# Substitutions in a nanobody against bis(5'-nucleosyl)-tetraphosphatase

The target is the symmetrical bis(5'-nucleosyl)-tetraphosphatase from Alphaproteobacteria.

Target sequence: MSRTYAIADLHGRYDLLCAALDAIKRHGGGKIVTLGDYVDRGAESAAIVHLLRLMQQKDPDQVVCLAGNHEDMMVRAGKDWESFWRWVMNGGRETLASYGINHIDDVPAEDRAWLAALPTLHQDAHRIYVHAGLRPDKPIEPERRKDRLWIRDAFLELEHDFGKHVVHGHTPVQDGPDRRRFRTNLDTRAWRSGRLVIGVFDDGIAGGPVDLIEVVGTTALELGLGSEPAA

Starting nanobody sequence: QWQLVESGGGLVQAGGSLRLSCTASGFTVSTEYTGWYRQTAGNEREWVAFIKISGSTKYADSVKGRFTISRDNAKNTVYLQMNSLKPEDTAVYYCAAFSVALLYRSWGQGTPVTVSS

The two are predicted to dock like this:
């Protein structure tokens, strides 16, 4: 049985990524699709980037890593001050801290190149994998990159049939995953909750996940993480 | 409280030079990001230059090669040297400071620069 495992928004939780990979191995293994938002907010963004890059480079047919809006902001942060400050305000200071650096220009070249090259969309026979979602009634075109990274209500509020089930994250659902007829949202705000849910998809069966894997770690408050750390 | 006081603005002919100064209090310029913005009437402030904590600098494309940001840590002061000035450089120039650690930004009062043709 050929399977695909989808992992949404990690936001610096390297411990949860490691727990997810172990759980995937115990479940039987297969293709892994990560849906973006590896960086920012949590403490260990650099470790996640390093591990995912090495995994994807070792086995590019079996490991697919998509860009999230936080990877896009991080890559753009090198352009000018406004882009840098926007990223910092959205959790980029924690990513800088994870590398021990003060500016995006000092991120190792191989990590910067890898992040800049991440695709925003992946499809197989039965699913579309994307960070944020897709705009209803519009074609999937390269110029709609912003939708794939940022869309919220325009995608989430309509039950639109894109021809394949859409697997995404980006907009957290506290009691998630949010399983709908035409889409599954795997973002459970794992970086704060400590709860990460992996979607298990059968490559031969259309529709949503055939199974879910839950891993649980320490909450952000117990780790001292968040936008304003405790004194 | 962070405070920033600009000086050095004025009237200058096209092709001329001015040096703006920004004296900081309440923080140390070498441990934070500082930079310059400018604003023309009816428009939003636009970024001009900044200096990183490391001392390295970045510039808006419109001013590259003509403007230089620098700082004097002993005087807690940031400078903008403006050369080869053009009438389109006419604006009110603001010093700004930013703390990444505190997610905090402060502005100066602004100093007007007029470049006559």
């Amino acid at each position: 049985m050929s399977r695909t495992y989808a992992i949404a928004d990690l936001h610096g939780r390297y411990d949860l990524l490691c727990a997810a990979l172990d759980a995937i191995k115990r479940h039987g293994g297969g293709k892994i699709v990560t849906l973006g938002d590896y960086v920012d907010r949590g403490a260990e963004s650099a470790a996640i980037v390093h591990l995912l890059r090495l995994m994807q480079q070792k086995d590019p047919d079996q490991v697919v890593c998509l860009a999230g809006n936080h990877e896009d902001m991080m890559v753009r942060a090198g352009k000018d001050w406004e882009s840098f400050w926007r990223w910092v305000m959205n959790g980029g200071r924690e990513t800088l801290a994870s590398y021990g650096i003060n500016h995006i220009d000092d991120v190792p070249a191989e990590d910067r190149a890898w992040l800049a090259a991440l695709p925003t969309l992946h499809q197989d026979a039965h699913r579309i994998y994307v960070h944020a979602g897709l705009r209803p009634d519009k074609p999937i075109e390269p110029e709609r990159r912003k939708d794939r990274l940022w869309i919220r209500d325009a995608f989430l509020e309509l039950e639109h049939d894109f021809g394949k089930h859409v697997v995404h994250g980006h907009t957290p659902v506290q009691d998630g995953p949010d399983r709908r007829r035409f889409r599954t949202n795997l973002d459970t705000r794992a970086w704060r909750s400590g709860r990460l849910v992996i979607g298990v998809f059968d490559d031969g069966i259309a529709g949503g996940p055939v199974d879910l894997i839950e891993v649980v770690g320490t909450t952000a408050l117990e780790l001292g993480l968040g936008s304003e750390p405790a004194a | 409280q962070w405070q920033l006081v600009e000086s050095g603005g004025g009237l200058v002919q096209a092709g001329g030079s001015l040096r703006l100064s920004c004296t900081a209090s309440g923080f140390t310029v070498s441990t934070e990001y500082t930079g310059w913005y400018r604003q023309t009437a009816g428009n939003e402030r636009e970024w001009v230059a900044f200096i990183k904590i490391s001392g390295s600098t970045k510039y808006a494309d419109s001013v590259k090669g003509r403007f230089t940001i620098s700082r004097d840590n002993a005087k807690n002061t940031v400078y903008l040297q403006m050369n080869s000035l053009k009438p389109e450089d006419t604006a009110v120039y603001y010093c700004a400071a930013f703390s990444v650690a505190l997610l905090y930004r402060s502005w100066g009062q602004g100093t007007p620069v007029t470049v006559s043709s």

Every structure and outcome here is a computed prediction, and none comes from measurement.

## Step 1: Arginine in place of Lys52

With arginine in place of the binder's Lys52 in CDR2 (numbering is sequential along each chain), the design ranks far lower. Lysine forms a salt bridge with target Asp105 and both packs against and hydrogen-bonds to target His103. Arginine keeps the charge, yet the variant cannot be placed reliably on the target, suggesting that its broader tip fits poorly. The starting design remains the parent sequence, the best so far and the basis for the next substitution.

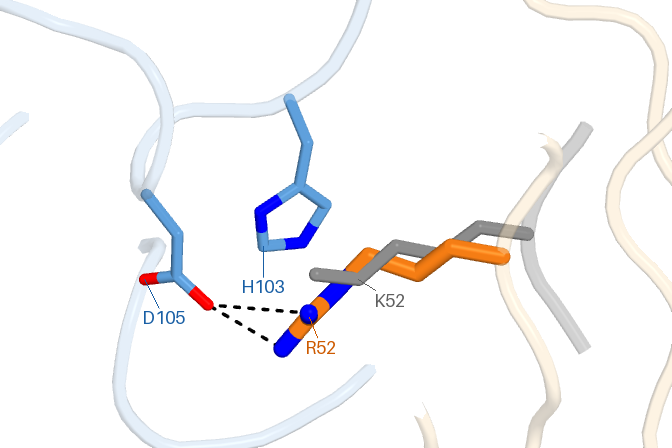
Arginine (orange) in place of binder Lys52 (gray), with target His103 and Asp105 (blue). Here and below, any dashes link polar atoms that lie close in one sampled model; some don't hold up in repeat predictions, and the text doesn't count them.

## Step 2: Glutamine in place of Arg105

Glutamine in place of the binder's Arg105, in CDR3, leaves predicted binding essentially unchanged. The arginine has no consistent partner in this design, and glutamine only grazes target Trp85. Elsewhere, binder Tyr37 loses its hydrogen bond and packing with target Glu82, at no evident net cost. The substitution is not kept.

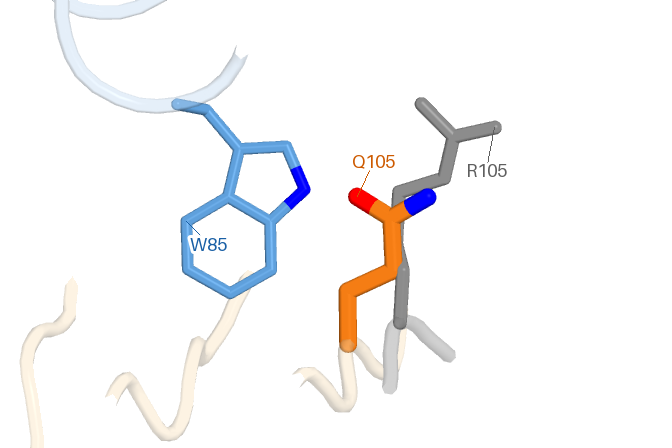
Glutamine in place of binder Arg105, with target Trp85.

## Step 3: Arginine in place of Ser99

The calculation strongly disfavors arginine in place of Ser99 in CDR3. Serine makes only glancing contact with target Trp85, so lost contacts hardly explain why the variant has no dependable binding mode. The loop may need a small residue here to hold its shape.

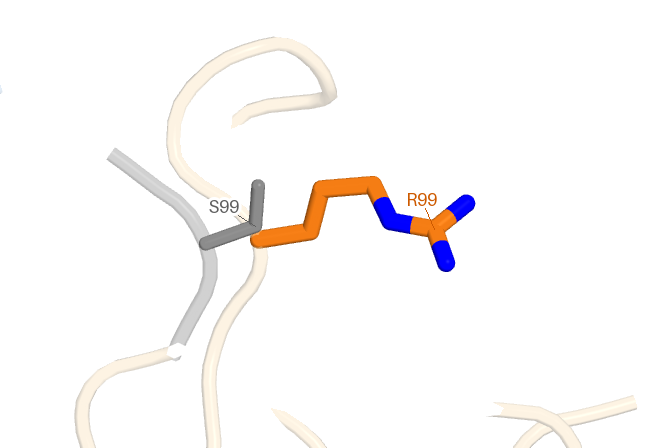
Arginine in place of binder Ser99, overlaid on the parent's pose, with no target residue near enough to show.

## Step 4: Tryptophan in place of Val100

Tryptophan in place of Val100 in CDR3 reduces predicted binding. Valine nestles against target Phe84, Val88 and Arg93, whereas the tryptophan variant's position on the target is uncertain. A double ring is probably too bulky for a spot that suits a compact, branched side chain.

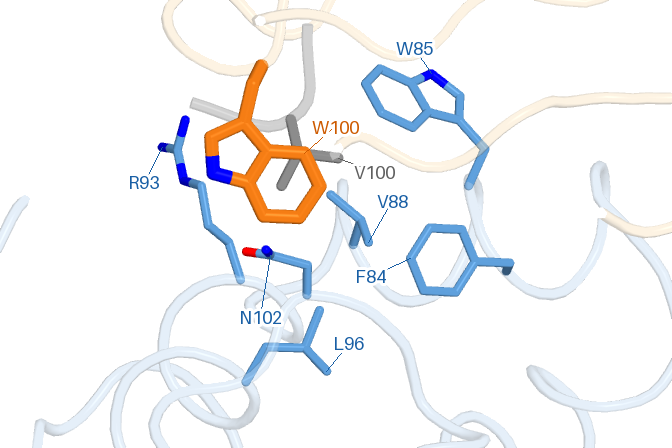
Tryptophan in place of binder Val100, with target Phe84, Trp85, Val88, Arg93, Leu96 and Asn102.

## Step 5: Isoleucine in place of Leu102

With isoleucine in place of Leu102 in CDR3, the design ranks about level with the parent sequence. Both isomers just brush target Arg93, so moving the branch point appears to matter little. Leucine stays.

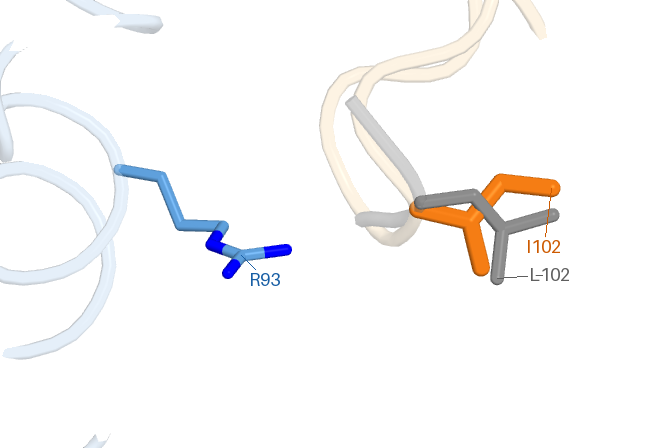
Isoleucine in place of binder Leu102, with target Arg93.

## Step 6: Tryptophan in place of Phe50

The modelled interface deteriorates sharply with tryptophan in place of Phe50 in CDR2. Phenylalanine rests against target Trp81, an aromatic pairing that buries nonpolar surface. The variant finds no convincing pose, perhaps because the wider indole ring crowds that partner.

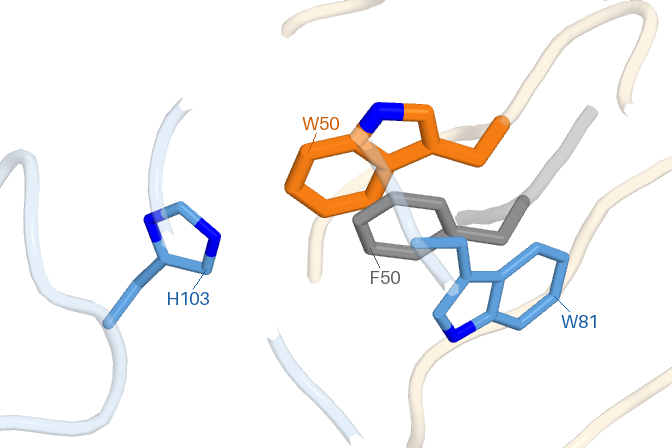
Tryptophan in place of binder Phe50, with target Trp81 and His103.

## Step 7: Tryptophan in place of Leu102

Tryptophan in place of the binder's Leu102 ranks lower than the parent sequence. Like leucine, it only skims target Arg93, so the contacts do not explain the drop. Even a position at the fringe of the interface may have a limit on bulk.

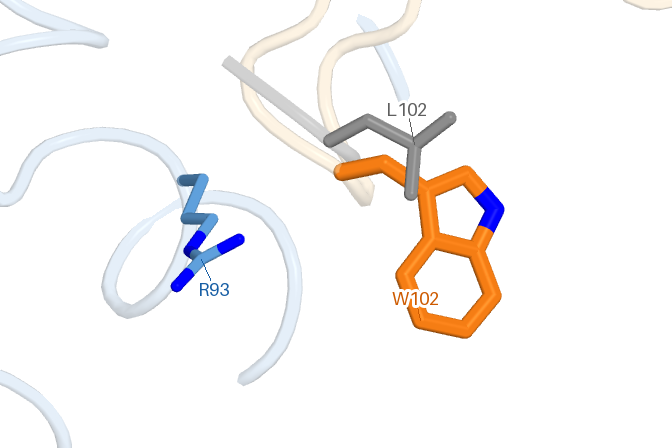
Tryptophan in place of binder Leu102, with target Arg93.

## Step 8: Arginine in place of Tyr33

Predicted binding is greatly reduced by arginine in place of Tyr33 in CDR1. Tyrosine lies against target Trp81 and Phe84 and hydrogen-bonds to the backbone of target Asn102. No reliable complex emerges with arginine, whose charge may be costly to bury beside those aromatic rings.

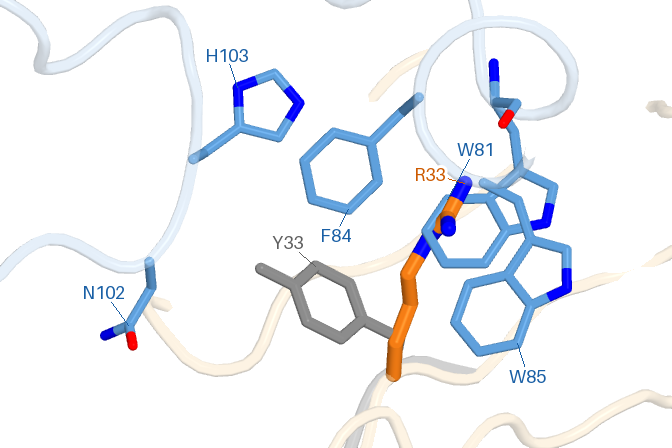
Arginine in place of binder Tyr33, overlaid on the parent's pose, with target Trp81, Phe84, Trp85, Asn102 and His103.

## Step 9: Tyrosine in place of Phe98, phenylalanine in place of Leu103

Two CDR3 substitutions, tyrosine in place of Phe98 and phenylalanine in place of Leu103, together rank far lower. In the parent sequence, Phe98 contacts target Trp81 and Trp85, while Leu103 covers target Val88, Met89 and Arg93. The variant has no well-defined placement. Both replacements are larger and could overfill these hydrophobic patches, but neither can be blamed individually.

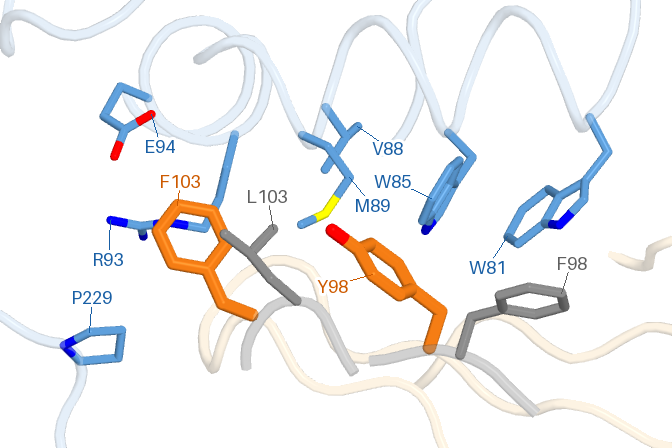
Tyrosine in place of binder Phe98 and phenylalanine in place of Leu103, with target residues including Trp81, Trp85, Val88, Met89 and Arg93.

## Step 10: Methionine in place of Phe98

Methionine in place of the binder's Phe98 greatly improves predicted binding. It keeps the contacts with target Trp81 and Trp85 and also reaches target Phe84. A flexible, sulfur-containing chain can plausibly settle among these rings better than a rigid phenyl group.

The effect also spreads along CDR3: binder Arg105 now forms a salt bridge with target Glu82 and lies against target Trp85. This variant becomes the parent sequence.

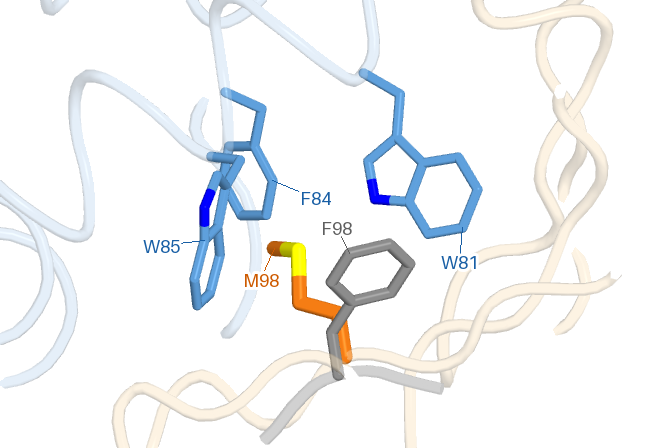
Methionine in place of binder Phe98, with target Trp81, Phe84 and Trp85.

## Step 11: Glutamine in place of Val100

Glutamine in place of the binder's Val100 is heavily disfavored by the calculation. Valine's packing against target Phe84, Val88 and Arg93 gives way to an uncertain pose. Taken with the tryptophan result, this suggests that the site needs a side chain that is both small and nonpolar.

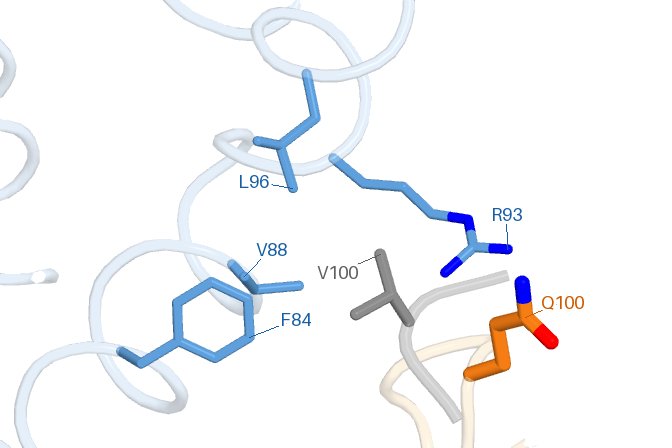
Glutamine in place of binder Val100, with target Phe84, Val88, Arg93 and Leu96.

## Step 12: Leucine in place of Phe50, tyrosine in place of Arg105

When the binder carries leucine in place of Phe50 and tyrosine in place of Arg105, the modelled interface deteriorates severely. The pair removes both the aromatic ring that meets target Trp81 and the charge that pairs with target Glu82, and no trustworthy arrangement remains. Either loss could be responsible, or both.

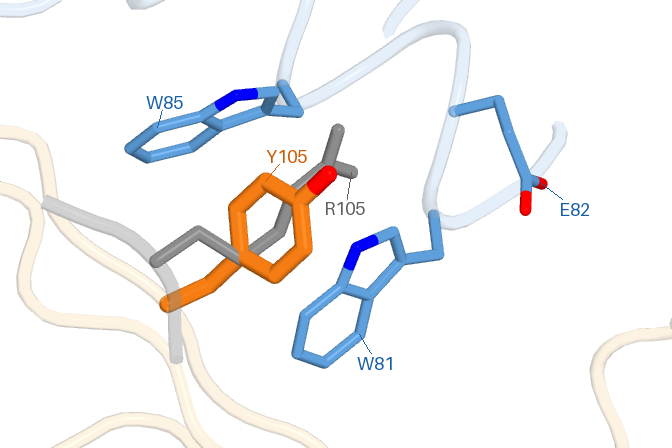
Tyrosine in place of binder Arg105, with target Trp81, Glu82 and Trp85.

## Step 13: Tyrosine in place of Ser99, valine in place of Arg105

Combining tyrosine in place of Ser99 with valine in place of Arg105 makes the binder rank much lower, with no settled pose. Valine cannot reproduce arginine's salt bridge to target Glu82, and tyrosine adds bulk where serine only grazes target Trp85. The result fits the idea that position 99 should stay small, although the two effects cannot be separated.

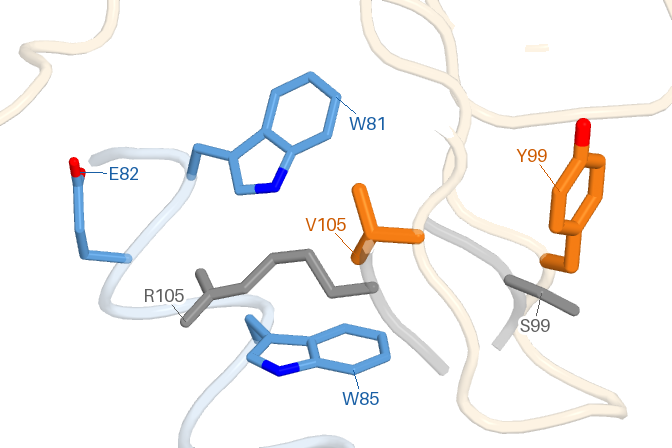
Tyrosine in place of binder Ser99 and valine in place of Arg105, with target Trp81, Glu82 and Trp85.

## Step 14: Lysine in place of Arg105

Predicted binding is reduced with lysine in place of the binder's Arg105. Lysine still leans on target Trp85, but the salt bridge to target Glu82 disappears. Arginine's longer reach and flat guanidinium group probably let it serve both partners at once. A position that tolerates glutamine alongside Phe98 is thus sensitive even to a conservative substitution alongside Met98.

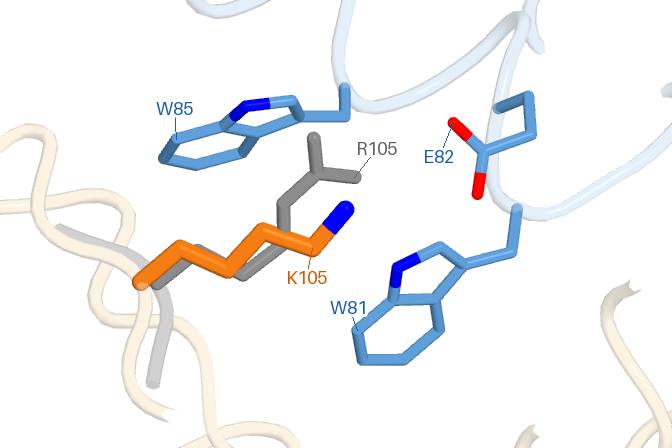
Lysine in place of binder Arg105, with target Trp81, Glu82 and Trp85.

## Step 15: Aspartate in place of Ala101

Aspartate in place of Ala101 in CDR3 ranks far below the parent sequence. Alanine hydrogen-bonds to target Arg93 through its backbone. An acid might seem a natural partner for that arginine, but the variant cannot be positioned with confidence. Aspartate may disturb the loop geometry that presents the backbone.

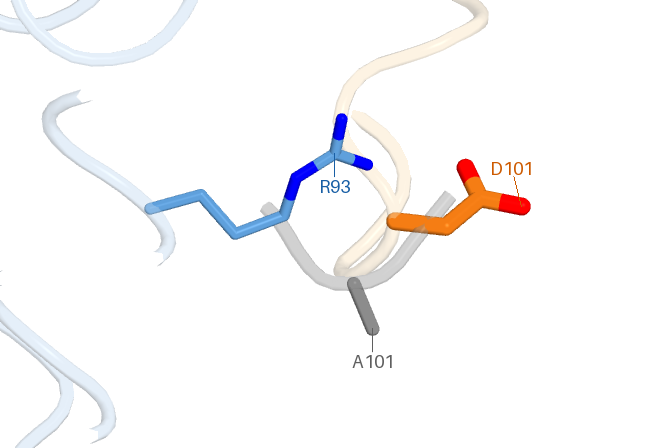
Aspartate in place of binder Ala101, with target Arg93.

## Step 16: Threonine in place of Tyr33, alanine in place of Ser56

The calculation favors threonine in place of Tyr33 in CDR1 together with alanine in place of Ser56 in CDR2. Threonine still touches target Trp81 but gives up tyrosine's contacts with target Phe84 and Asn102. Position 56 has no persistent target contact before or after.

Meanwhile, binder Val100 gains packing against target Leu96, so the pair may let CDR3 seat a little differently. Neither substitution is tested alone, and both enter the parent sequence.

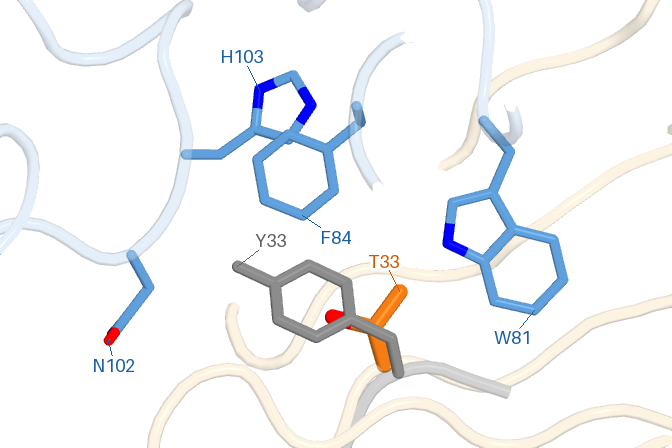
Threonine in place of binder Tyr33, with target Trp81, Phe84, Asn102 and His103.

## Step 17: Tyrosine in place of Phe50

With tyrosine in place of the binder's Phe50, the modelled interface improves. The ring stays against target Trp81, and the residue gains a hydrogen bond to target His103, although binder Thr33 loses its contact with Trp81. Unlike tryptophan, tyrosine preserves the ring's shape, which likely lets its hydroxyl reach a polar partner without crowding. The substitution is kept.

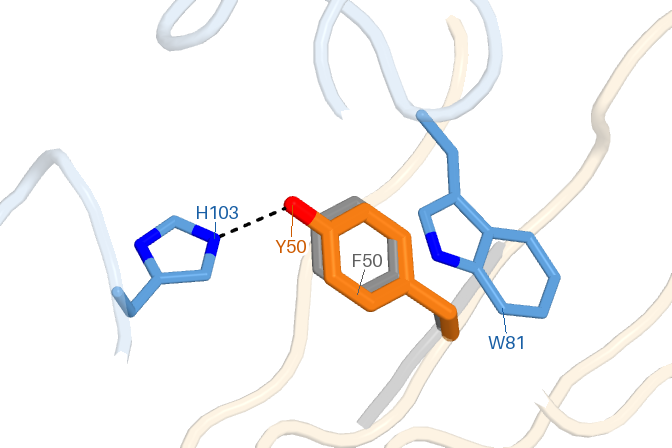
Tyrosine in place of binder Phe50, with target Trp81 and His103.

## The final design

The best design overall carries Thr33, Tyr50, Ala56 and Met98. It ranks far higher than the starting nanobody, and its interface is predicted with confidence.

Final sequence: QWQLVESGGGLVQAGGSLRLSCTASGFTVSTETTGWYRQTAGNEREWVAYIKISGATKYADSVKGRFTISRDNAKNTVYLQMNSLKPEDTAVYYCAAMSVALLYRSWGQGTPVTVSS

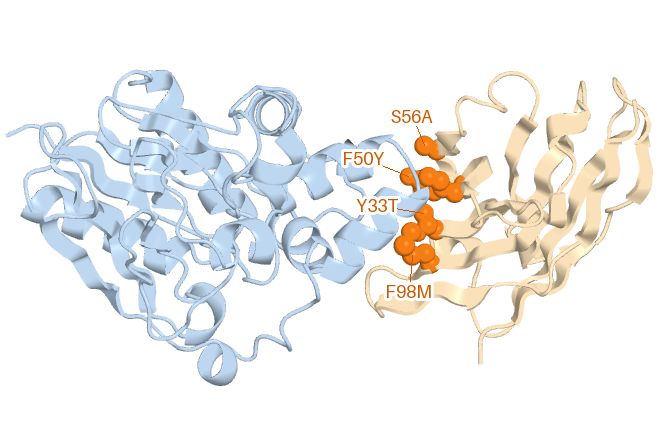
The whole final complex, with the target in pale blue, the binder in pale orange and the side chains that differ from the start as orange spheres.

## What this target wants from a binder

The predictions favor close nonpolar packing around the target's helical residues Trp81, Phe84 and Trp85. Binder Tyr37, Trp47, Tyr50, Ala96 and Met98 gather around Trp81, with flexible methionine preferred over phenylalanine at 98. Next to them, compact Val100 and aliphatic Leu103 together cover target Val88, Met89, Arg93 and Leu96, while the backbone of binder Ala101 hydrogen-bonds to Arg93.

Around this core, the favored polar contacts appear to depend on shape as well as charge. The binder's Lys52 and Lys58 pair with target Asp105, and its Tyr50 hydrogen-bonds to target His103. With Met98 present, binder Arg105 spans target Glu82 and Trp85. Exchanging lysine and arginine is disfavored at both binder positions 52 and 105.

The predictions argue against tryptophan at binder positions 50, 100 and 102, arginine at 33 and 99, glutamine at 100 and aspartate at 101. They favor side chains that fit the available space, with polar groups placed where a partner is within reach.